Fitting a nanobody to a helix of DNA polymerase III epsilon

A glutamate juts from a helix on the target, its negative charge flanked by small alanines. The target is the epsilon subunit of DNA polymerase III from a bacterium of the Terrabacteria group, and the binder is a nanobody. All structures here are modelled, and every effect on binding is a computed judgment from how the predicted interface scores, with nothing measured.

Target sequence: MTLSAGIAPGRRGGTGVIEQQVDAAWWRAVSWAREVCADPTAVYLDTETTGLGGDAEVVDIALVSADGRVLLDTLVRPQGPIPAAASRIHGIVAEDVRWAPGWDEVHAELCALLHGRAVVVYNADYDRRIVSQCCQRHRLADVAARWHCAMRQYAVFRGEGAGRRGHRWHRLEHAAVSFGAAPGGHRALGDALSCRAVVLGMAAAEA

Starting nanobody: DVQLQASGGGSVQAGGSLRLSCVASQNIQIFKAMGWYRQVPGSQRERVALISGDRLFYAGSVEGRFTISRDNAKNSIYLQMNNLKPEDSAVYYCRALNGDSYWGQGTQVTVSS

Computed backbone of the complex, before any changes:
């Protein structure tokens, strides 16, 4: 699959099952993206965290509405340290979050904003897990949302895979650039906006 | 469709008090959270206070000095601001949240030395 969506894959006159399956998969990703864009309540989320493990916490979180408005953009003060390895990735150190709200305050605002809406994340399993870990750490209810993973859908859209059910995953910055959007930065807001741009790009694709 | 109208701003000397009011056009019990934010020109809006259910949250810079409250019968929230400091000078906005975010028009607070 090329970066351009102007040529439908598998339409070169053949009727083979593999060609129809590739077309069908691509159309499923495009249809998903179009359904997301048609939902005015859908939102885009990204986080930066203290790490990848079971004690990781959110240190930056952003939420962008379906029409691109910033609903939430805040640093978060973790209970534990921010390891240097995490800081090298996102640039956030302990001094930056010293006066930031704690997770309990952010959680109240986040729940009020999410309200069971579709939440689109580039690599949703990761962010969903860290959000849930923060909720458990603070003895708060998990957030009510319908999580969607744009990374998995973009992988299907690109169609580069091995085996019958796997597709190669692509980094957010590469996905955003493939649609002519700026790559996100190291902060959650930039990445949430890039995720939205990827979904819009898939939704606009034509056979 | 939701309208929020903030009022009660004005000029006051440091150490003084003001009370801001925000009246909603709809029953405020439909909102999962409401709050007050403020903005100095050239900066992002900052959250000052938030009420969500029975929970109250305050920015560290105003904790102990400001109090948010709600009156469901009047479809209103309030911000009581005591011991005002020059750094509290800003345009204050009320916000209501229930999936969507609704903002009131701002009301100017100016605190002179």
């Amino acid at each position: 699959m090329t970066l351009s969506a102007g040529i439908a894959p598998g339409r070169r006159g053949g009727t083979g099952v593999i060609e129809q399956q590739v077309d069908a998969a691509w159309w499923r990703a495009v249809s998903w993206a179009r359904e997301v864009c048609a939902d005015p309540t859908a939102v885009y989320l990204d986080t930066e965290t203290t790490g990848l493990g079971g004690d990781a916490e959110v240190v930056d979180i952003a939420l962008v509405s379906a029409d691109g408005r910033v609903l939430l953009d805040t640093l978060v003060r973790p209970q534990g340290p921010i390891p240097a390895a995490a800081s090298r990735i996102h640039g956030i150190v302990a001094e930056d979050v010293r006066w930031a709200p704690g997770w309990d305050e952010v959680h109240a605002e986040l729940c009020a904003l999410l309200h069971g809406r579709a939440v689109v994340v580039y690599n949703a399993d990761y962010d969903r897990r860290i959000v849930s870990q923060c909720c458990q750490r603070h003895r708060l209810a998990d957030v009510a949302a319908r999580w969607h993973c744009a990374m998995r859908q973009y992988a299907v859209f690109r169609g580069e895979g091995a085996g019958r059910r796997g597709h190669r995953w692509h980094r957010l910055e590469h996905a955003a650039v493939s649609f002519g959007a700026a790559p996100g930065g190291h902060r959650a807001l930039g990445d949430a906006l890039s995720c939205r741009a990827v979904v819009l790009g898939m939704a606009a694709a034509e056979a | 469709d939701v309208q929020l109208q903030a009022s009660g701003g004005g000029s006051v000397q440091a150490g003084g008090s003001l009370r801001l009011s925000c009246v909603a056009s709809q029953n405020i019990q439909i909102f999962k959270a409401m709050g007050w934010y403020r903005q100095v020109p050239g900066s992002q809006r900052e959250r000052v206070a938030l009420i969500s259910g029975d929970r109250l949250f305050y920015a560290g810079s105003v904790e102990g000095r400001f109090t948010i409250s709600r009156d469901n019968a009047k479809n209103s929230i309030y911000l009581q601001m005591n011991n005002l400091k020059p750094e509290d000078s800003a345009v204050y906005y009320c916000r209501a949240l229930n999936g969507d975010s609704y903002w009131g028009q701002g009301t100017q607070v100016t605190v002179s030395s």

Residues are numbered sequentially along each chain, without an antibody numbering scheme. The glutamate is the target's E109, and at the start it meets Y37, R47 and R95 of the binder. The binder's CDR2 loop lies by the acidic early part of the helix, while CDR3 reaches its far end, around A112. Each step swaps binder residues in the current lead, the best design so far.

The first step pairs two CDR2 swaps, L50Y and F57M. L50 only grazes the target's E105, A108 and E109, while F57 rests against D104, E105 and A108. The variant ranks worse and yields no reliable pose. Adding bulk at one position or removing a ring at the other could each disturb the fit, and this step cannot separate them.

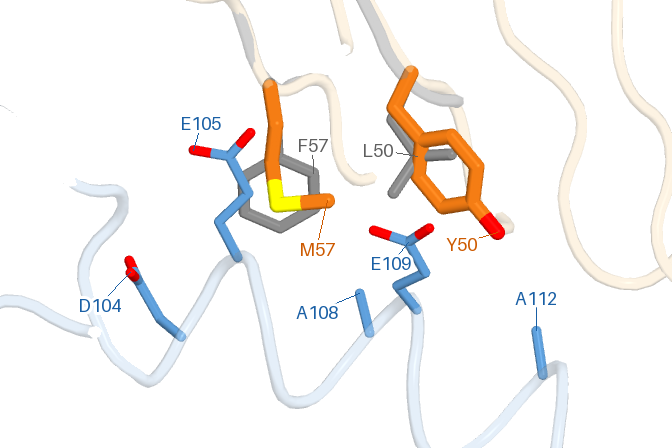
L50Y and F57M laid onto the earlier pose by target D104, E105, A108, E109 and A112, with old side chains gray, new ones orange and target residues blue. Each close-up shows one of several predicted models, with close polar atoms joined by dashes; the text goes by what most predictions agree on, which may be fewer bonds.

Next comes D100S in CDR3, where the aspartate forms a salt bridge with the target's R117. The swap is predicted to impair binding, and the model cannot place the binder with confidence. Serine has no charge to offer an arginine, which is the likely cost.

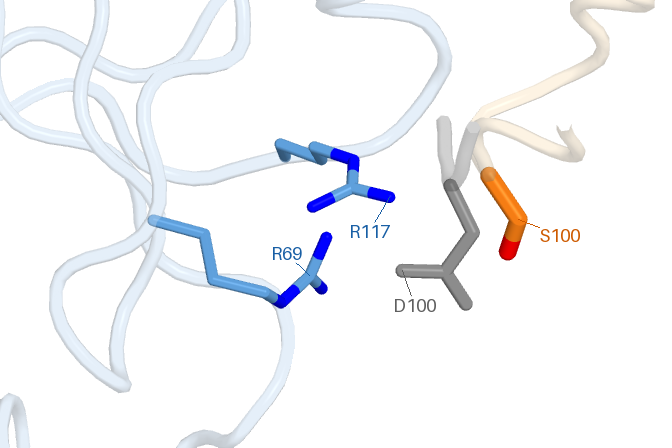
D100S with target R69 and R117.

L50F puts an aromatic ring in place of the leucine that brushes the target's E105, A108 and E109. It ranks lower, with an uncertain pose. Leucine's light contact may not mean there is room for something larger.

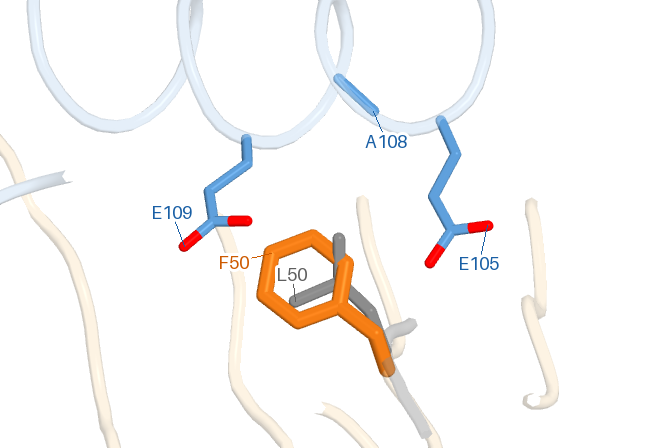
L50F beside target E105, A108 and E109.

F57Y adds a hydroxyl to the ring lying on the target's D104, E105 and A108. By the score it is inferior, and no dependable pose emerges. One possibility is that the polar tip keeps the ring from settling where phenylalanine does.

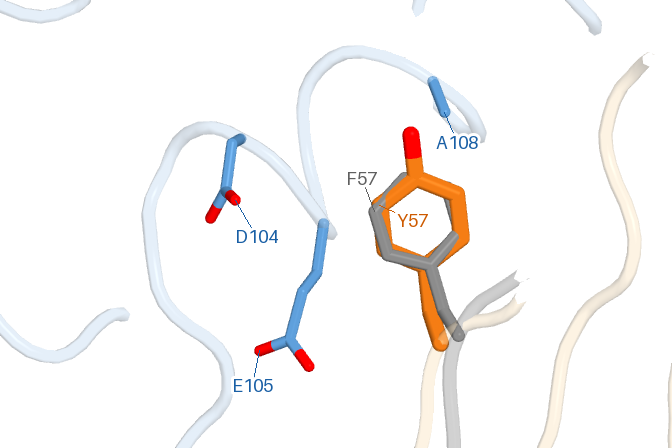
F57Y against target D104, E105 and A108.

The following step combines Q29N in CDR1 with S52A in CDR2. Q29 has no lasting contact with the target, and S52 just skims its A108. The pair ranks better and becomes the current lead. N29 still makes no steady contact and A52 still only skims A108, so the contacts do not explain the gain, and neither swap can claim it alone.

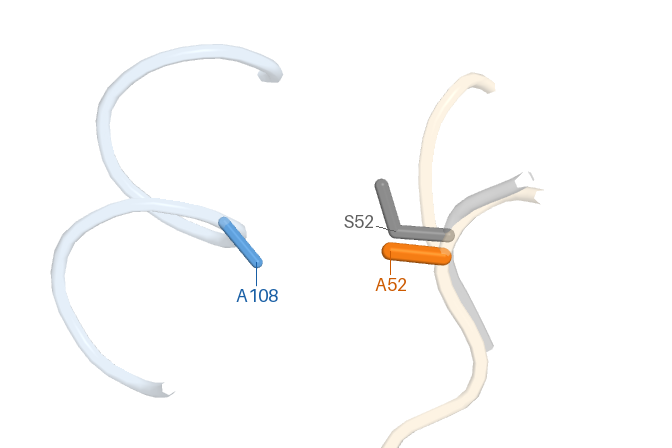
S52A near target A108.

K32G removes a whole side chain from CDR1, a lysine that leans on the target's A112 and H115. This is predicted to improve binding by a large margin, and it joins the current lead. G32 hardly touches A112, but the binder's L50 now packs against E109. The lysine may have been propping the two surfaces apart, so that losing it lets a neighbouring loop sit closer.

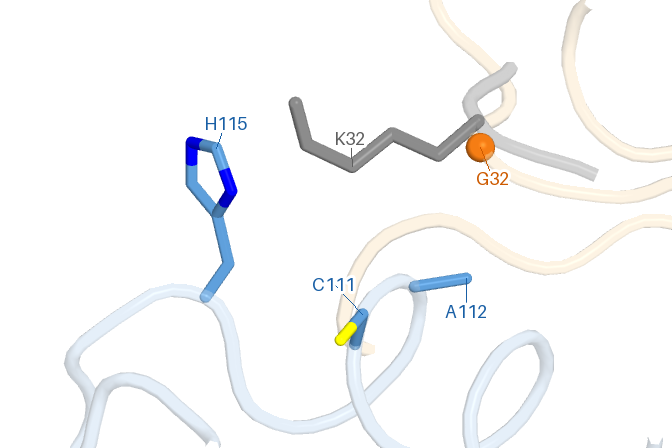
K32G with target C111, A112 and H115.

G99F adds a ring to CDR3. The glycine works through its backbone, hydrogen bonding to the backbone of the target's A112 and also to R117. The ranking is about the same, so the current lead keeps glycine. F99 retains both bonds and lies against H115 and R117, while the binder's N98 gains a hydrogen bond to H115. There is evidently room for a ring, but the extra contact brings no clear predicted benefit.

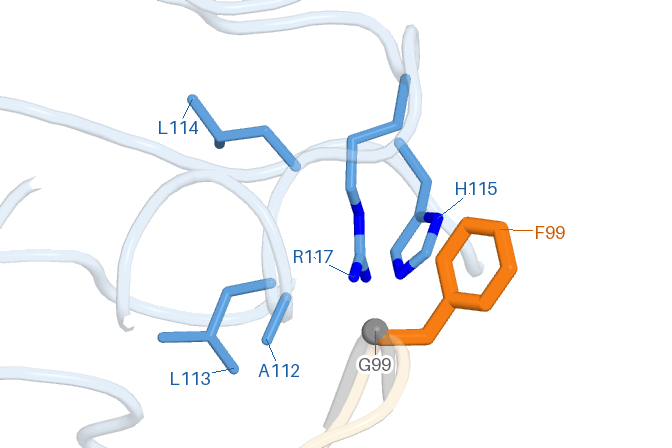
F99 replacing glycine in the G99F swap, with target A112, L113, L114, H115 and R117.

S101N changes a CDR3 serine that sits against L71, on a strand of the target. The design ranks higher, and the swap is carried forward. N101 hydrogen bonds to the backbone of L71, and the binder's N98 bonds to H115. In exchange, the binder's R95 gives up its own bond to the L71 backbone and Y37 loses its bond to E109. The longer amide probably reaches the strand more comfortably than serine, although the gain belongs to the whole rearrangement.

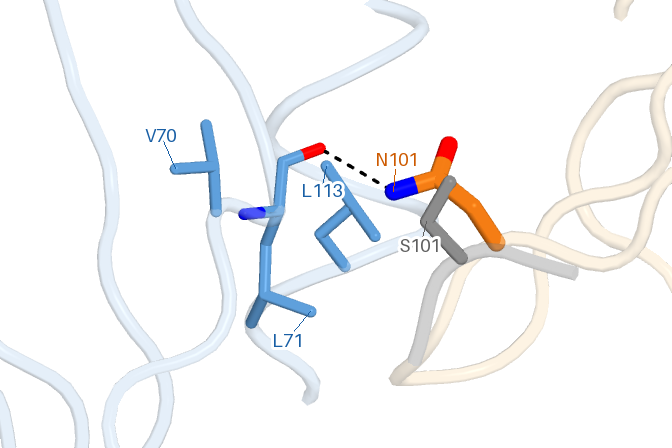
S101N beside target V70, L71 and L113.

F57M now comes on its own, replacing the ring that covers the target's D104, E105 and A108. It ranks worse. Methionine holds on to E105 only. The binder's R55 picks up a hydrogen bond to the backbone of D104, but R47 loses one that the current lead makes to the backbone of the target's W99. A flexible chain seems to cover this stretch of helix less well than a flat ring.

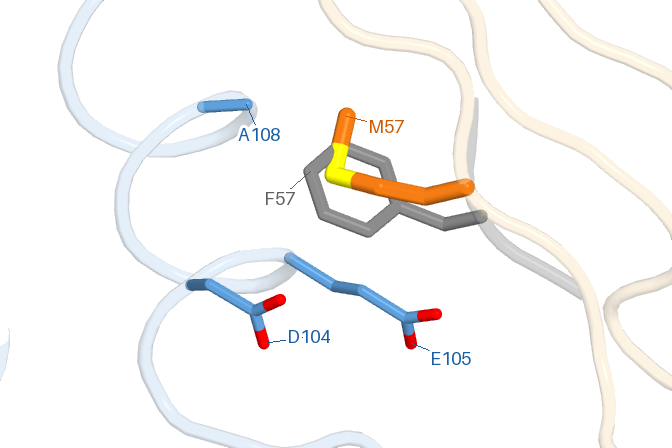
F57M against target D104, E105 and A108.

A33D and G99Y are tried together. A33, in CDR1, lightly touches the target's A112, and G99 makes its backbone bonds to A112 and R117. The result is far inferior by the score, with no trustworthy pose. Since phenylalanine was tolerated at position 99, suspicion leans toward the charge placed beside a nonpolar alanine, but tyrosine's hydroxyl cannot be ruled out.

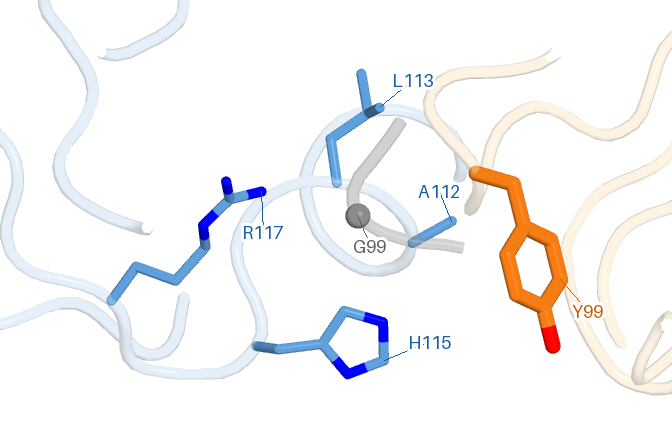
G99Y laid onto the earlier pose, with target A112, L113, H115 and R117.

G32N puts a modest polar side chain on the glycine that barely meets the target's A112. It ranks far lower, and the binder's placement becomes uncertain. Taken with the lysine result, this suggests that position 32 needs empty space, or a backbone shape that glycine adopts most easily.

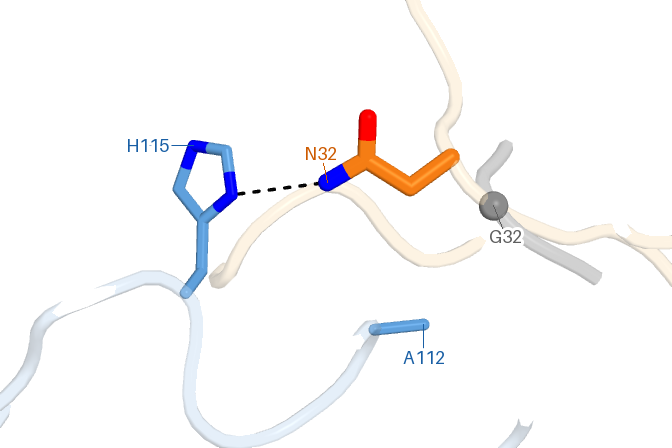
G32N near target A112 and H115.

G99D introduces a negative charge where the glycine backbone bonds to the target's A112 and R117. Binding is predicted to suffer. D99 keeps the backbone bond to R117 but forms no salt bridge with it, and the bond to A112 is gone. The binder's R55 gains contact with A108. Phenylalanine preserved the A112 bond, so the trouble probably lies in aspartate's charge or its effect on the loop's shape, more than in its size.

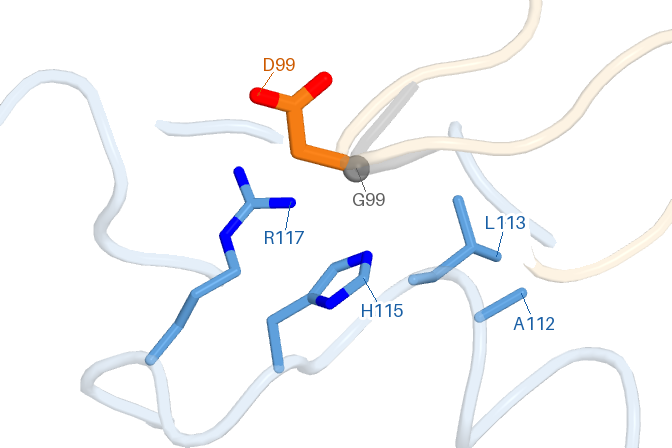
G99D with target A112, L113, H115 and R117.

Another step joins G32A and F57Y, changing the glycine that grazes the target's A112 and the ring on D104, E105 and A108. The combination ranks far worse. A32 packs against A112, and Y57 hydrogen bonds to the backbone of D104 while still lying on D104 and E105. However, the ring leaves A108, and the binder's R47 loses its bond to the target's W99. Either swap could contribute, since tyrosine ranked lower on the starting design and other side chains at position 32 have trailed glycine.

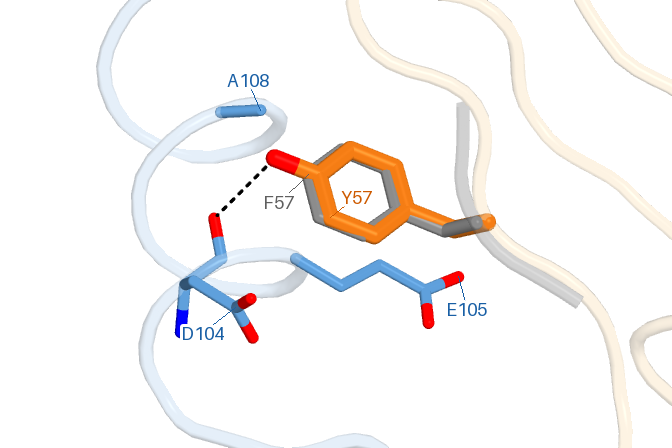
F57Y against target D104, E105 and A108.

L50K places a positive charge on the position where leucine now packs against the target's E109. The prediction is that it greatly impairs binding, and it leaves no convincing pose. Opposite charges need not help: E109 already pairs with the binder's R95, and lysine may be a poor substitute for compact nonpolar packing. That reading also fits the lower ranking of the bulkier phenylalanine.

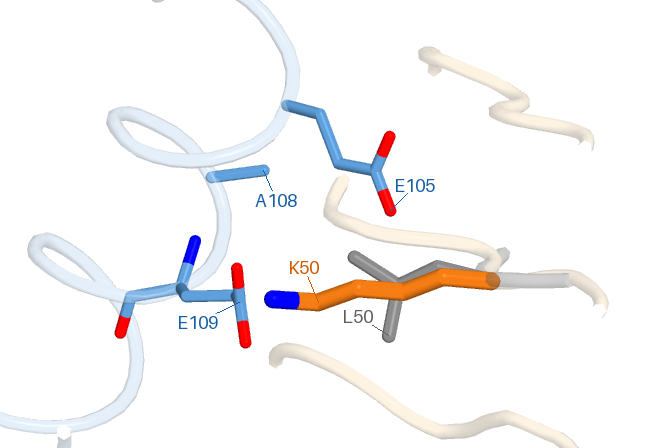
L50K laid onto the earlier pose, with target E105, A108 and E109.

D100K reverses the charge of the aspartate, whose salt bridge in the current lead is with the target's R69. The variant ranks lower. The binder adopts a different pose, in which K100 only brushes the target's D73. As with serine, no acid remains to pair with R69 or R117, and lysine may also be repelled by them.

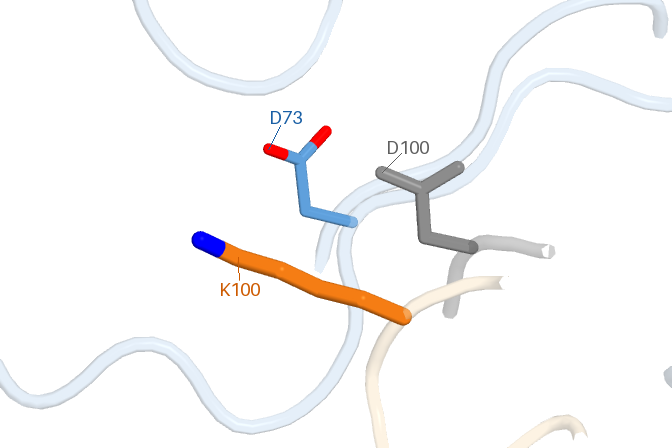
D100K with target D73, showing the old binder laid onto the new pose.

L97F and G99S both alter CDR3. L97 nestles against the target's A112 and L113, and G99 supplies the backbone bonds to A112 and R117. Together they are far inferior by the score. F97 keeps leucine's contacts and extends to E109, while S99 keeps both bonds and also rests on R117. The binder's Y37 regains its bond to E109, but R47 loses the target's W99 and N98 loses H115. The larger ring may nudge the binder out of position, though neither swap is tested alone.

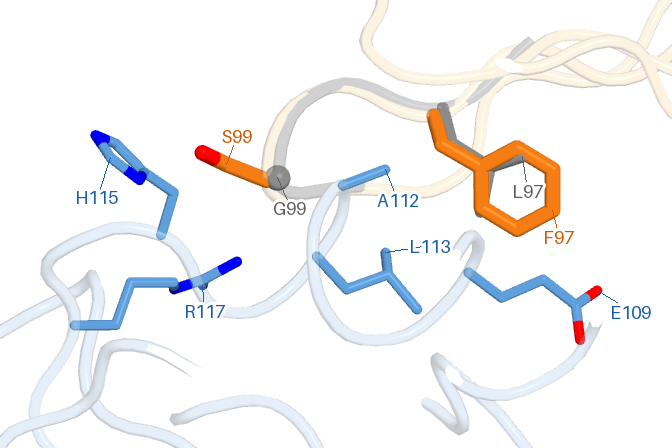
L97F and G99S with target E109, A112, L113, H115 and R117.

The best design overall is the one reached with S101N, which also carries Q29N, S52A and K32G. It ranks far better than the start, and its interface is predicted with confidence.

Final nanobody: DVQLQASGGGSVQAGGSLRLSCVASQNINIFGAMGWYRQVPGSQRERVALIAGDRLFYAGSVEGRFTISRDNAKNSIYLQMNNLKPEDSAVYYCRALNGDNYWGQGTQVTVSS

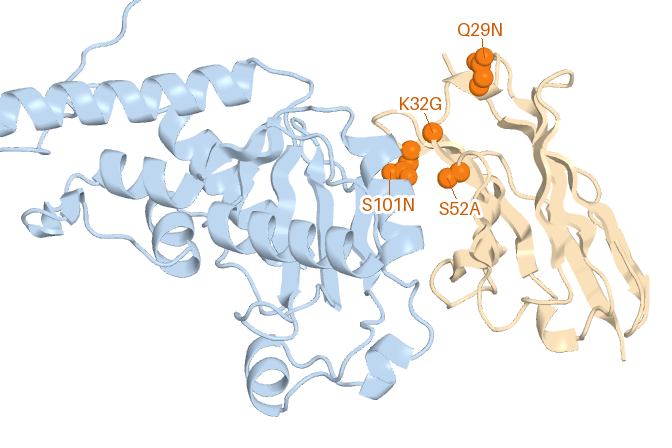
The whole final complex, with the target pale blue, the binder pale orange and side chains that differ from the start as orange spheres.

For this target, the predictions favor positive charge and close nonpolar packing along the acidic helix. The binder's R47 and R95, which were never varied, pair with the target's E105 and E109, and R47 also reaches W99 and P101. Phenylalanine is preferred at binder position 57, across D104, E105 and A108, and leucine at position 50, against E109. L97 covers the target's A112 and L113. At position 32, glycine gives the largest predicted gain.

Beyond the helix, the predictions favor a polar CDR3, with N98 bonding to the target's H115 and N101 to the backbone of L71. Position 100 wants an acid facing the target's arginines, and position 99 should keep its backbone bonds to A112 and R117, as glycine and phenylalanine both do. The predictions argue against a side chain at 32, a ring or lysine at 50, methionine or tyrosine at 57, aspartate at 99 and losing the negative charge at 100. A33D and L97F deserve caution too, though each appears only alongside another swap.